# Side-chain swaps in a minibinder against a cyanobacterial S1 peptidase

The target is a peptidase S1 from Cyanophyceae, and the sequence used here may cover only one domain of the protein. The site consists mostly of loops, with hydrophobic side chains lying beside a glycine-rich stretch.

Target sequence: MRKFAARSLITLAAMTTAMLAASISVRSQTKPNTMPSATPNTTTSVEISRPEKPAIPSSKKASFVKMFEDIAISPKFTPKEIELRGISGGGVETQKKSGRKVTETGDCIGFVDAEPDHKITLTKPFRSLKMQVKSSGDTILLVRGPGGSWCSDDVSDRNPEIGGDWLAGTYEVWVGSYEENTSFPYLLQLTE

Starting binder, 63 residues: QEKGLTYSEKRMLEYLRNLIREYGGEEYEEEYKEFLKSARRRARERAREKRRERRRGKGKKRQ

Computed backbone of the complex, before any changes:
Amino acid sequence: MRKFAARSLITLAAMTTAMLAASISVRSQTKPNTMPSATPNTTTSVEISRPEKPAIPSSKKASFVKMFEDIAISPKFTPKEIELRGISGGGVETQKKSGRKVTETGDCIGFVDAEPDHKITLTKPFRSLKMQVKSSGDTILLVRGPGGSWCSDDVSDRNPEIGGDWLAGTYEVWVGSYEENTSFPYLLQLTE
Amino acid sequence: QEKGLTYSEKRMLEYLRNLIREYGGEEYEEEYKEFLKSARRRARERAREKRRERRRGKGKKRQ
């Protein structure tokens, strides 16, 4: 008896929204913070127009230096949620890197780096492990290792994930972008 | 200076350069330097790995 509870009842709805690629960089035109037309001849107190929001680095001490890390883990690891950071995207089609168009966990769409973003060594088999990508943009997850290759795209919430039973061994992990030439910061979360 | 870096590493450097341009400040410049150093280290490791694999391949061809 086969059970695929998630018949992906929503496969039809996703097609219609992908047309928004022409929708634009509406965000970029909402608020141009260009240098004012003020002349540079009044220079000593000249106010420079800057966005007020801090960028990514203000969030913590181990911000960008700790990206693209490799790890080794065993079942019942602590902390119970491990986070790996990186930037999505690349110049290689995901399906060329995986060797598959569709996997048991999803389609191999989008673009990845030529090299893996992370190498994750499972020192023992895992009965339950989930890898989930969190990002503000459309990302793709590719895992290649013992047992084959698996992809996940986000059909609704833009949070790719791959979970289940895992053989022991080293897994190469890519986090790609749906659109060519786009990149987004991401968190790759590992939980049991 | 970006030789051997991945696409994503190059995009991150570009992002950091834009932050330095827009905001300035030593904090962003320090993040740039530290990330670049780390990225170059990873690139060197990748290059060493490829050299090791070529030597193994050449050794097997001589067999």

All structures and outcomes are computed rather than measured, so even the most plausible effect on binding remains a prediction.

The starting binder meets the site with two helices. On the first, Tyr7 lies against target Gly89 and Gly90, Ser8 hydrogen-bonds to target Asp113, and Met12 touches target Phe64, Met67 and Ile87. On the second, Phe35 rests against target Phe64, Met67 and Phe68. Each design makes several swaps in the running best, initially this binder, and is compared with it. Residues belong to the binder unless identified as the target's.

## The first helix and the rim of the interface

The first design puts tyrosine in place of Ser8, leucine in place of Tyr15 and glycine in place of Glu27. It is strongly disfavored by the calculation, which finds no reliable placement for it. In the starting binder, Ser8 also hydrogen-bonds to the backbone of target Ile87 and Gly89, Tyr15 meets target Ile56, and Glu27 grazes target Ser58. A tyrosine may be too large for the serine's niche, and glycine can weaken a helix, but these effects cannot be separated.

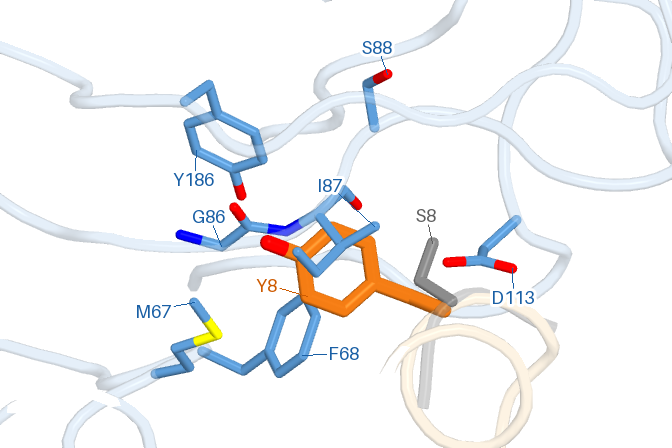
Tyrosine (orange) in place of Ser8 (gray), overlaid on the earlier pose, with target Phe68, Ile87 and Asp113 in blue. Each close-up shows one of several predicted models, with close polar atoms joined by dashes; a bond that most other predictions lack is treated as absent in the text.

With alanine in place of Arg11 and aspartate in place of Glu31, predicted affinity is higher. Arg11, on the first helix, hydrogen-bonds to the backbone of target Asn181 and touches target Ser183, whereas alanine only brushes target Ile87 and Ser183. On the second helix, Asp31 keeps the glutamate's contact with target Phe64. The binder shifts, perhaps settling more easily with shorter side chains, though the contacts alone do not explain the gain. Both swaps are carried forward.

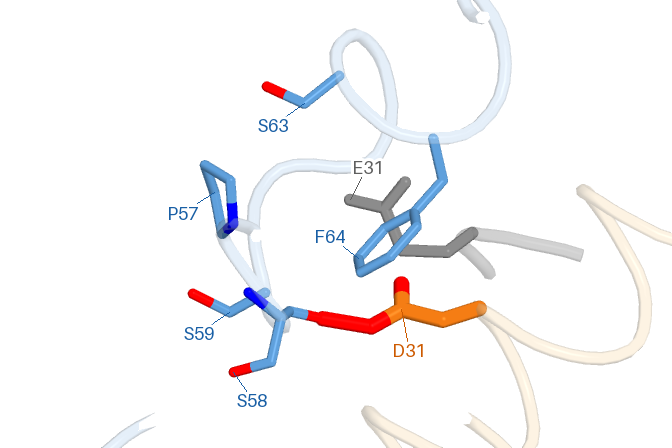
Aspartate in place of Glu31, with target Pro57, Ser63 and Phe64.

## The glycine-rich loop and the hydrophobic patch

Aspartate in place of Tyr7, together with leucine in place of Phe35, is predicted to diminish binding sharply. In the running best, Tyr7 covers target Gly89 and Gly90, while Phe35 lies against target Met67 and Phe68. Removing both rings may leave too little packing surface, although the new model is too uncertain to show what replaces them.

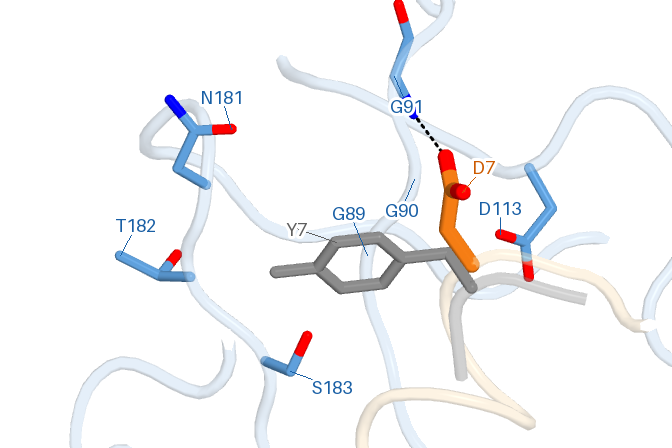
Aspartate in place of Tyr7, with target Gly89, Gly90, Gly91 and Asp113.

A design with aspartate in place of Glu22 and leucine in place of Arg42 underperforms by a wide margin in silico. Position 22, on the first helix, loses a marginal contact with target Arg50. On the second, Arg42 hydrogen-bonds to the backbone of target Met67 and leans on target Phe68; leucine has no polar side-chain group to make that bond and scarcely reaches either residue. The binder moves, and Leu16 and Asp31 both leave target Phe64, which may contribute to the decline.

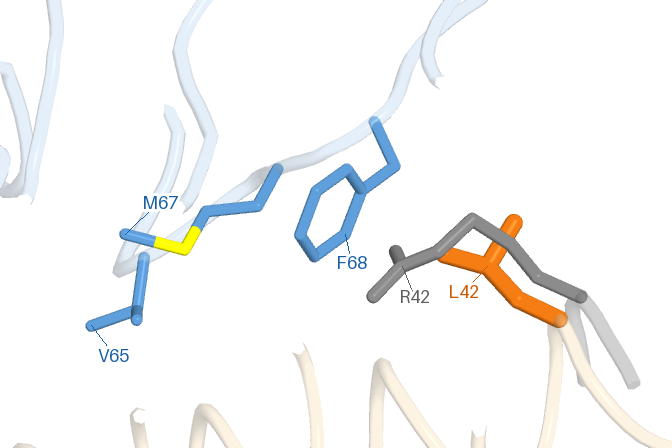
Leucine in place of Arg42, with target Val65, Met67 and Phe68.

The next design combines aspartate in place of Tyr7, aspartate in place of Glu22 and leucine in place of Phe35. Predicted affinity is far lower, and no dependable pose emerges. The rings facing the target's glycine-rich loop and hydrophobic patch are again absent, and shortening the peripheral Glu22 does not make up for them.

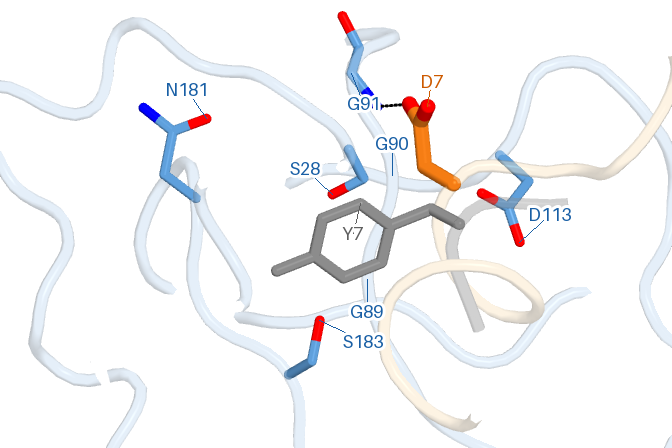
Aspartate in place of Tyr7, with target Gly89 to Gly91, Asp113 and Asn181.

Another combination has aspartate in place of Tyr7, leucine in place of Phe35 and leucine in place of Arg42. It outperforms the running best in silico, and all three swaps are kept. In a shifted pose, Asp7 lies against target Gly90 and Gly91 and hydrogen-bonds to the latter's backbone. It retains the tyrosine's backbone hydrogen bond to target Asp113, despite bringing like charges together. Glycines leave their backbone accessible, which may suit a short polar partner.

Leu35 touches target Phe64 and Met67, while Leu42 covers target Met67 and Phe68 without the arginine's hydrogen bond. Elsewhere, Met12 gains target Ser183, and Ser8 gains packing against target Gly89 but loses target Phe68 and its bond to target Ile87. Only Leu42 distinguishes this design from the disfavored Asp7 and Leu35 pair, so it makes the difference in that background. Its poor showing alongside Asp22 suggests that the benefit depends on context, perhaps on the two leucines sharing the patch.

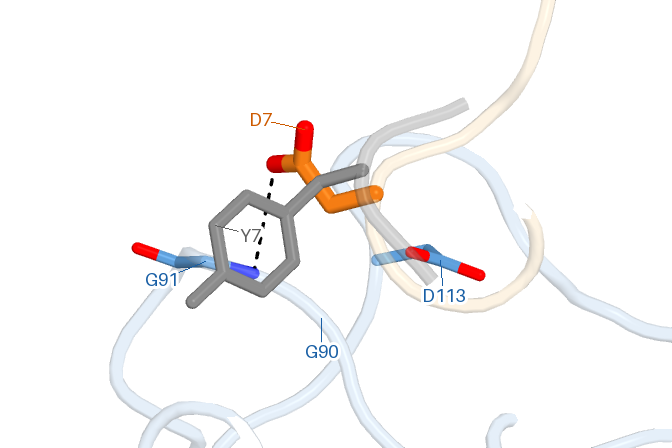
Aspartate in place of Tyr7, the earlier binder overlaid on the new pose, with target Gly90, Gly91 and Asp113.

## Along the second helix

Histidine in place of Glu34 with alanine in place of Leu42 is heavily disfavored by the calculation, and the binder's position becomes uncertain. In the running best, Glu34 lies along target Phe64 and Val65. Alanine is probably too short to cover target Met67 and Phe68 as Leu42 does, though the histidine may also contribute.

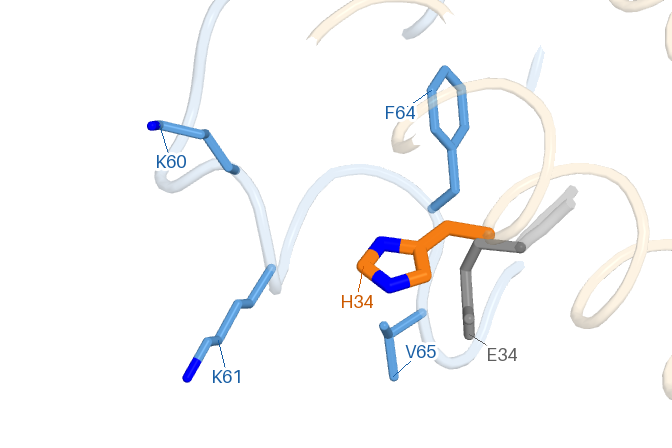
Histidine in place of Glu34, with target Lys61, Phe64 and Val65.

With aspartate in place of Tyr28, methionine in place of Asp31 and valine in place of Leu42, predicted affinity is much lower. Tyr28 otherwise touches target Lys53 and hydrogen-bonds to the backbone of target Pro54, and Asp31 meets target Phe64. The new contacts cannot be assigned with confidence. Aspartate lacks the tyrosine's reach, and valine is shorter and less suited to a helix than leucine, so several causes are plausible.

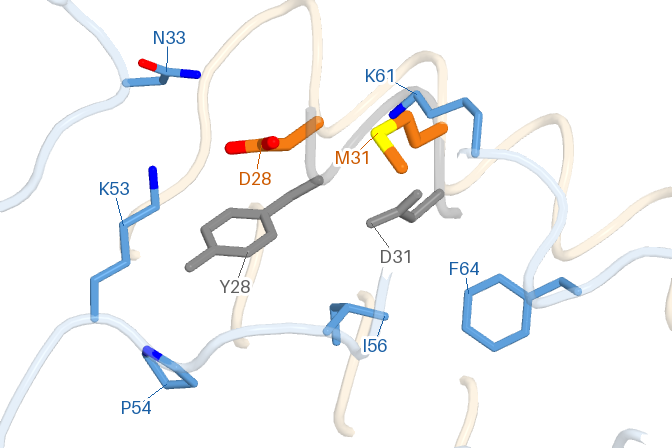
Aspartate in place of Tyr28 and methionine in place of Asp31, overlaid on the earlier pose, with target Lys53, Pro54, Ile56 and Phe64.

Leucine in place of Glu27 and tyrosine in place of Leu35 are together predicted to diminish binding greatly, leaving no credible pose. Glu27 only skims target Lys53, but Leu35 sits against target Phe64 and Met67. A larger ring with a polar hydroxyl may fit poorly in that nonpolar space.

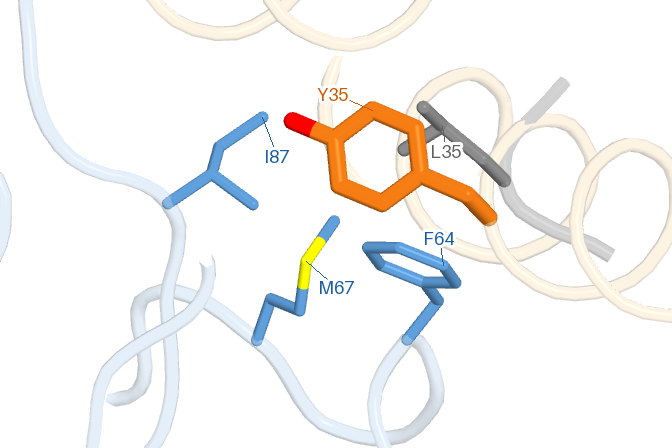
Tyrosine in place of Leu35, overlaid on the earlier pose, with target Phe64, Met67 and Ile87.

Phenylalanine in place of Leu5, paired with arginine in place of Glu30, is predicted to boost binding. Position 5, in the loop before the first helix, makes no persistent target contact with either side chain. Glu30 grazes target Lys61, and Arg30 has no stable partner on the target. Meanwhile Leu35 gains contact with target Ile87 as Glu9 loses it. The benefit may be indirect, since neither new side chain's contacts explain it. This design becomes the running best.

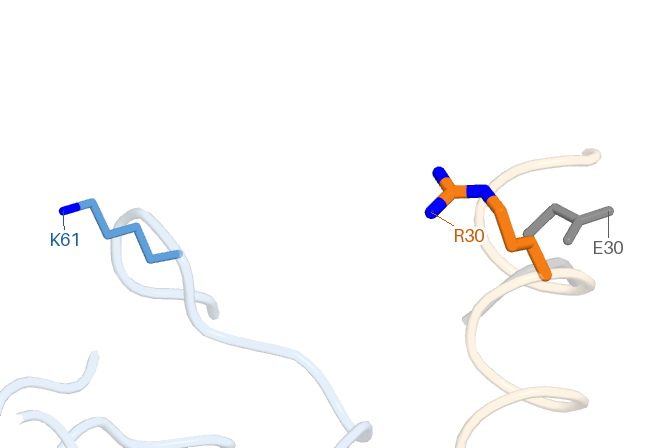
Arginine in place of Glu30, with target Lys61.

## The hydrophobic center and its surroundings

A design with serine in place of Asp7, glycine in place of Leu35 and methionine in place of Ser38 underperforms severely in silico and cannot be placed reliably. Glycine removes the side chain that spans target Phe64, Met67 and Ile87. Methionine lacks the hydroxyl of Ser38, which hydrogen-bonds to the backbone of target Phe64, and serine may not reproduce the bond from Asp7 to target Gly91. Any of these losses could matter.

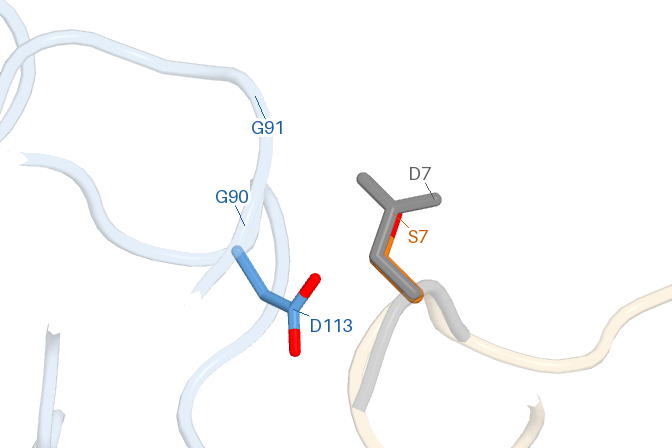
Serine in place of Asp7, with target Gly90, Gly91 and Asp113.

For tyrosine in place of Met12 with leucine in place of Tyr28, predicted affinity is lower. Met12 nestles among target Phe64, Ile87, Ser183, Phe184 and Pro185; tyrosine keeps all but Phe184 and preserves the backbone hydrogen bond to target Ser183. Leu28 gives up target Lys53 and Pro54 and hardly reaches target Ile56. Although Ser8 regains its bond to target Ile87, Leu16 loses target Phe64 and Tyr23 loses target Pro54, suggesting looser packing overall.

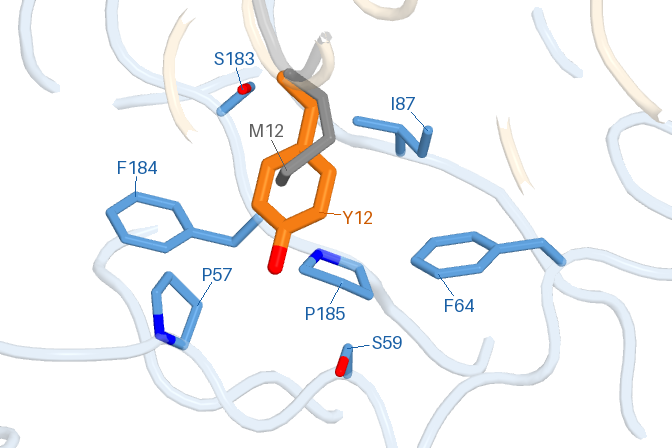
Tyrosine in place of Met12, with target Phe64, Ile87 and Ser183 to Pro185.

Arginine in place of Met12, asparagine in place of Leu19 and valine in place of Leu35 give a design strongly disfavored by the calculation. Its pose is unresolved. The swaps put a charge at a largely nonpolar contact, a polar amide where Leu19 meets target Pro54, and a shorter side chain opposite target Phe64 and Met67. Each could erode hydrophobic packing.

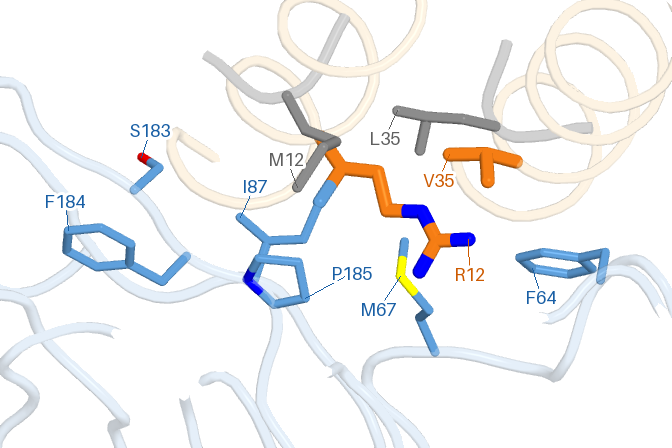
Arginine in place of Met12 and valine in place of Leu35, with target Phe64, Met67, Ile87 and Pro185.

Asparagine in place of Asp31 with arginine in place of Leu35 is predicted to diminish binding drastically, again without a trustworthy pose. Both original residues touch target Phe64. Asparagine is close to aspartate in size, so the cost of burying arginine among the target's Phe64, Met67 and Ile87 seems the likelier cause, though it is not isolated.

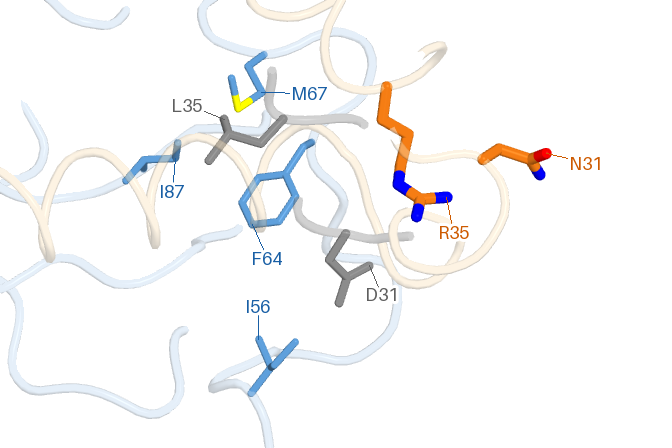
Arginine in place of Leu35 and asparagine in place of Asp31, overlaid on the earlier pose, with target Phe64, Met67 and Ile87.

## The edge near target Asn181

With histidine in place of Ala11 and leucine in place of Tyr28, predicted affinity is essentially unchanged. Histidine touches and hydrogen-bonds to target Asn181, which alanine only brushes. Leu28 keeps target Lys53 but loses target Ile56 and the bond to target Pro54. Tyr23 also leaves that proline, and Met12 loses its backbone bond to target Ser183. Gains and losses may cancel, and the running best stands.

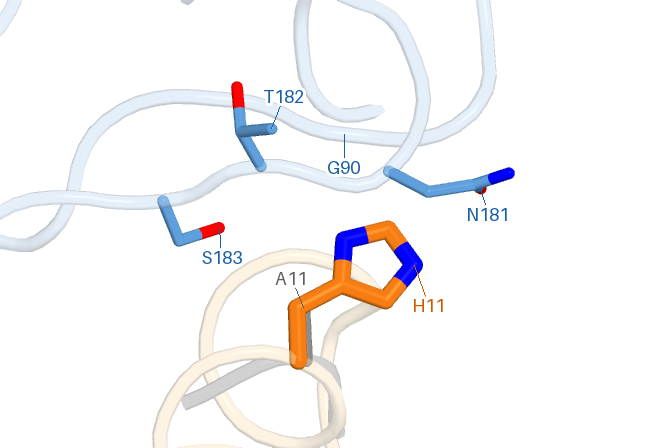
Histidine in place of Ala11, with target Asn181, Thr182 and Ser183.

A design with arginine in place of Ala11, alanine in place of Lys37 and arginine in place of Leu42 underperforms greatly in silico. Arg11 forms a salt bridge with target Asp113 and hydrogen-bonds to target Ser88, Gly89 and Ser183. Arg42 pairs with target Glu69, touches target Phe68 and bonds to the backbone of target Met67. Position 37 has no lasting target contact before or after. The binder shifts, however, and Asp7 loses its packing against target Gly90 and its bonds to target Gly91 and Asp113. The new polar contacts apparently do not repay that displacement.

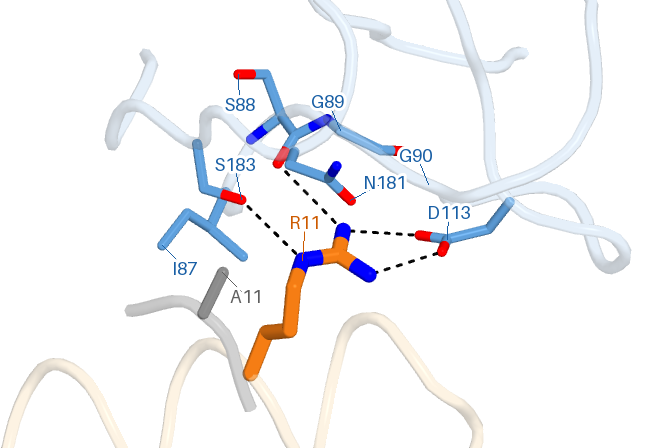
Arginine in place of Ala11, with target Ser88, Gly89, Asp113 and Ser183.

## The interface as a whole

The overall best design carries Phe5, Asp7, Ala11, Arg30, Asp31, Leu35 and Leu42, and its predicted affinity is far higher than the starting binder's. Its interface is modelled with confidence.

Final binder: QEKGFTDSEKAMLEYLRNLIREYGGEEYERDYKELLKSARRLARERAREKRRERRRGKGKKRQ

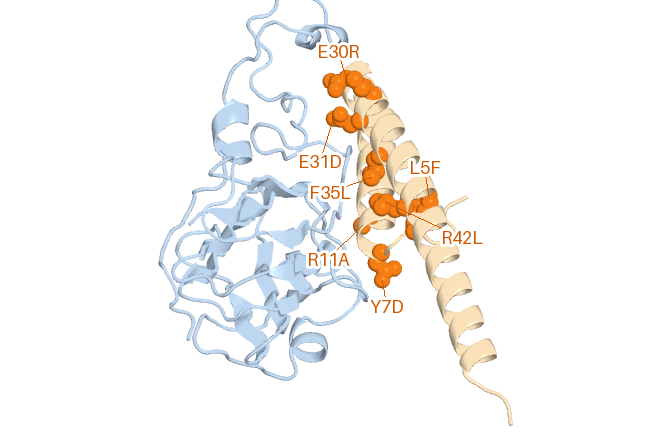
The final complex, with the target pale blue, the binder pale orange and side chains that differ from the start as orange spheres.

The predictions favor a nonaromatic hydrophobic center, with Met12, Leu35 and Leu42 covering the target's Phe64, Met67, Phe68 and Ile87. The two leucines are favored together, in the company of Asp7. Short polar residues flank this center: Asp7 and Ser8 engage the target's glycine-rich loop and Asp113, and Ser38 bonds to the backbone of target Phe64. Tyr15, Leu16, Leu19, Tyr23 and Tyr28 supply aromatic and aliphatic packing along the target loop from Lys53 to Pro57. Position 11 accommodates alanine and apparently histidine, while the comparisons involving arginine there favor the designs without it.

Because the swaps come in groups, the cautions are inferences. The calculation disfavors designs that put charge at position 12 or 35, shorten Leu35 or Leu42, introduce tyrosine at position 12 or 35, or enlarge Ser8 or Ser38. It favors preserving the hydrophobic fit and the backbone hydrogen bonds over adding salt bridges that come with a displaced binder.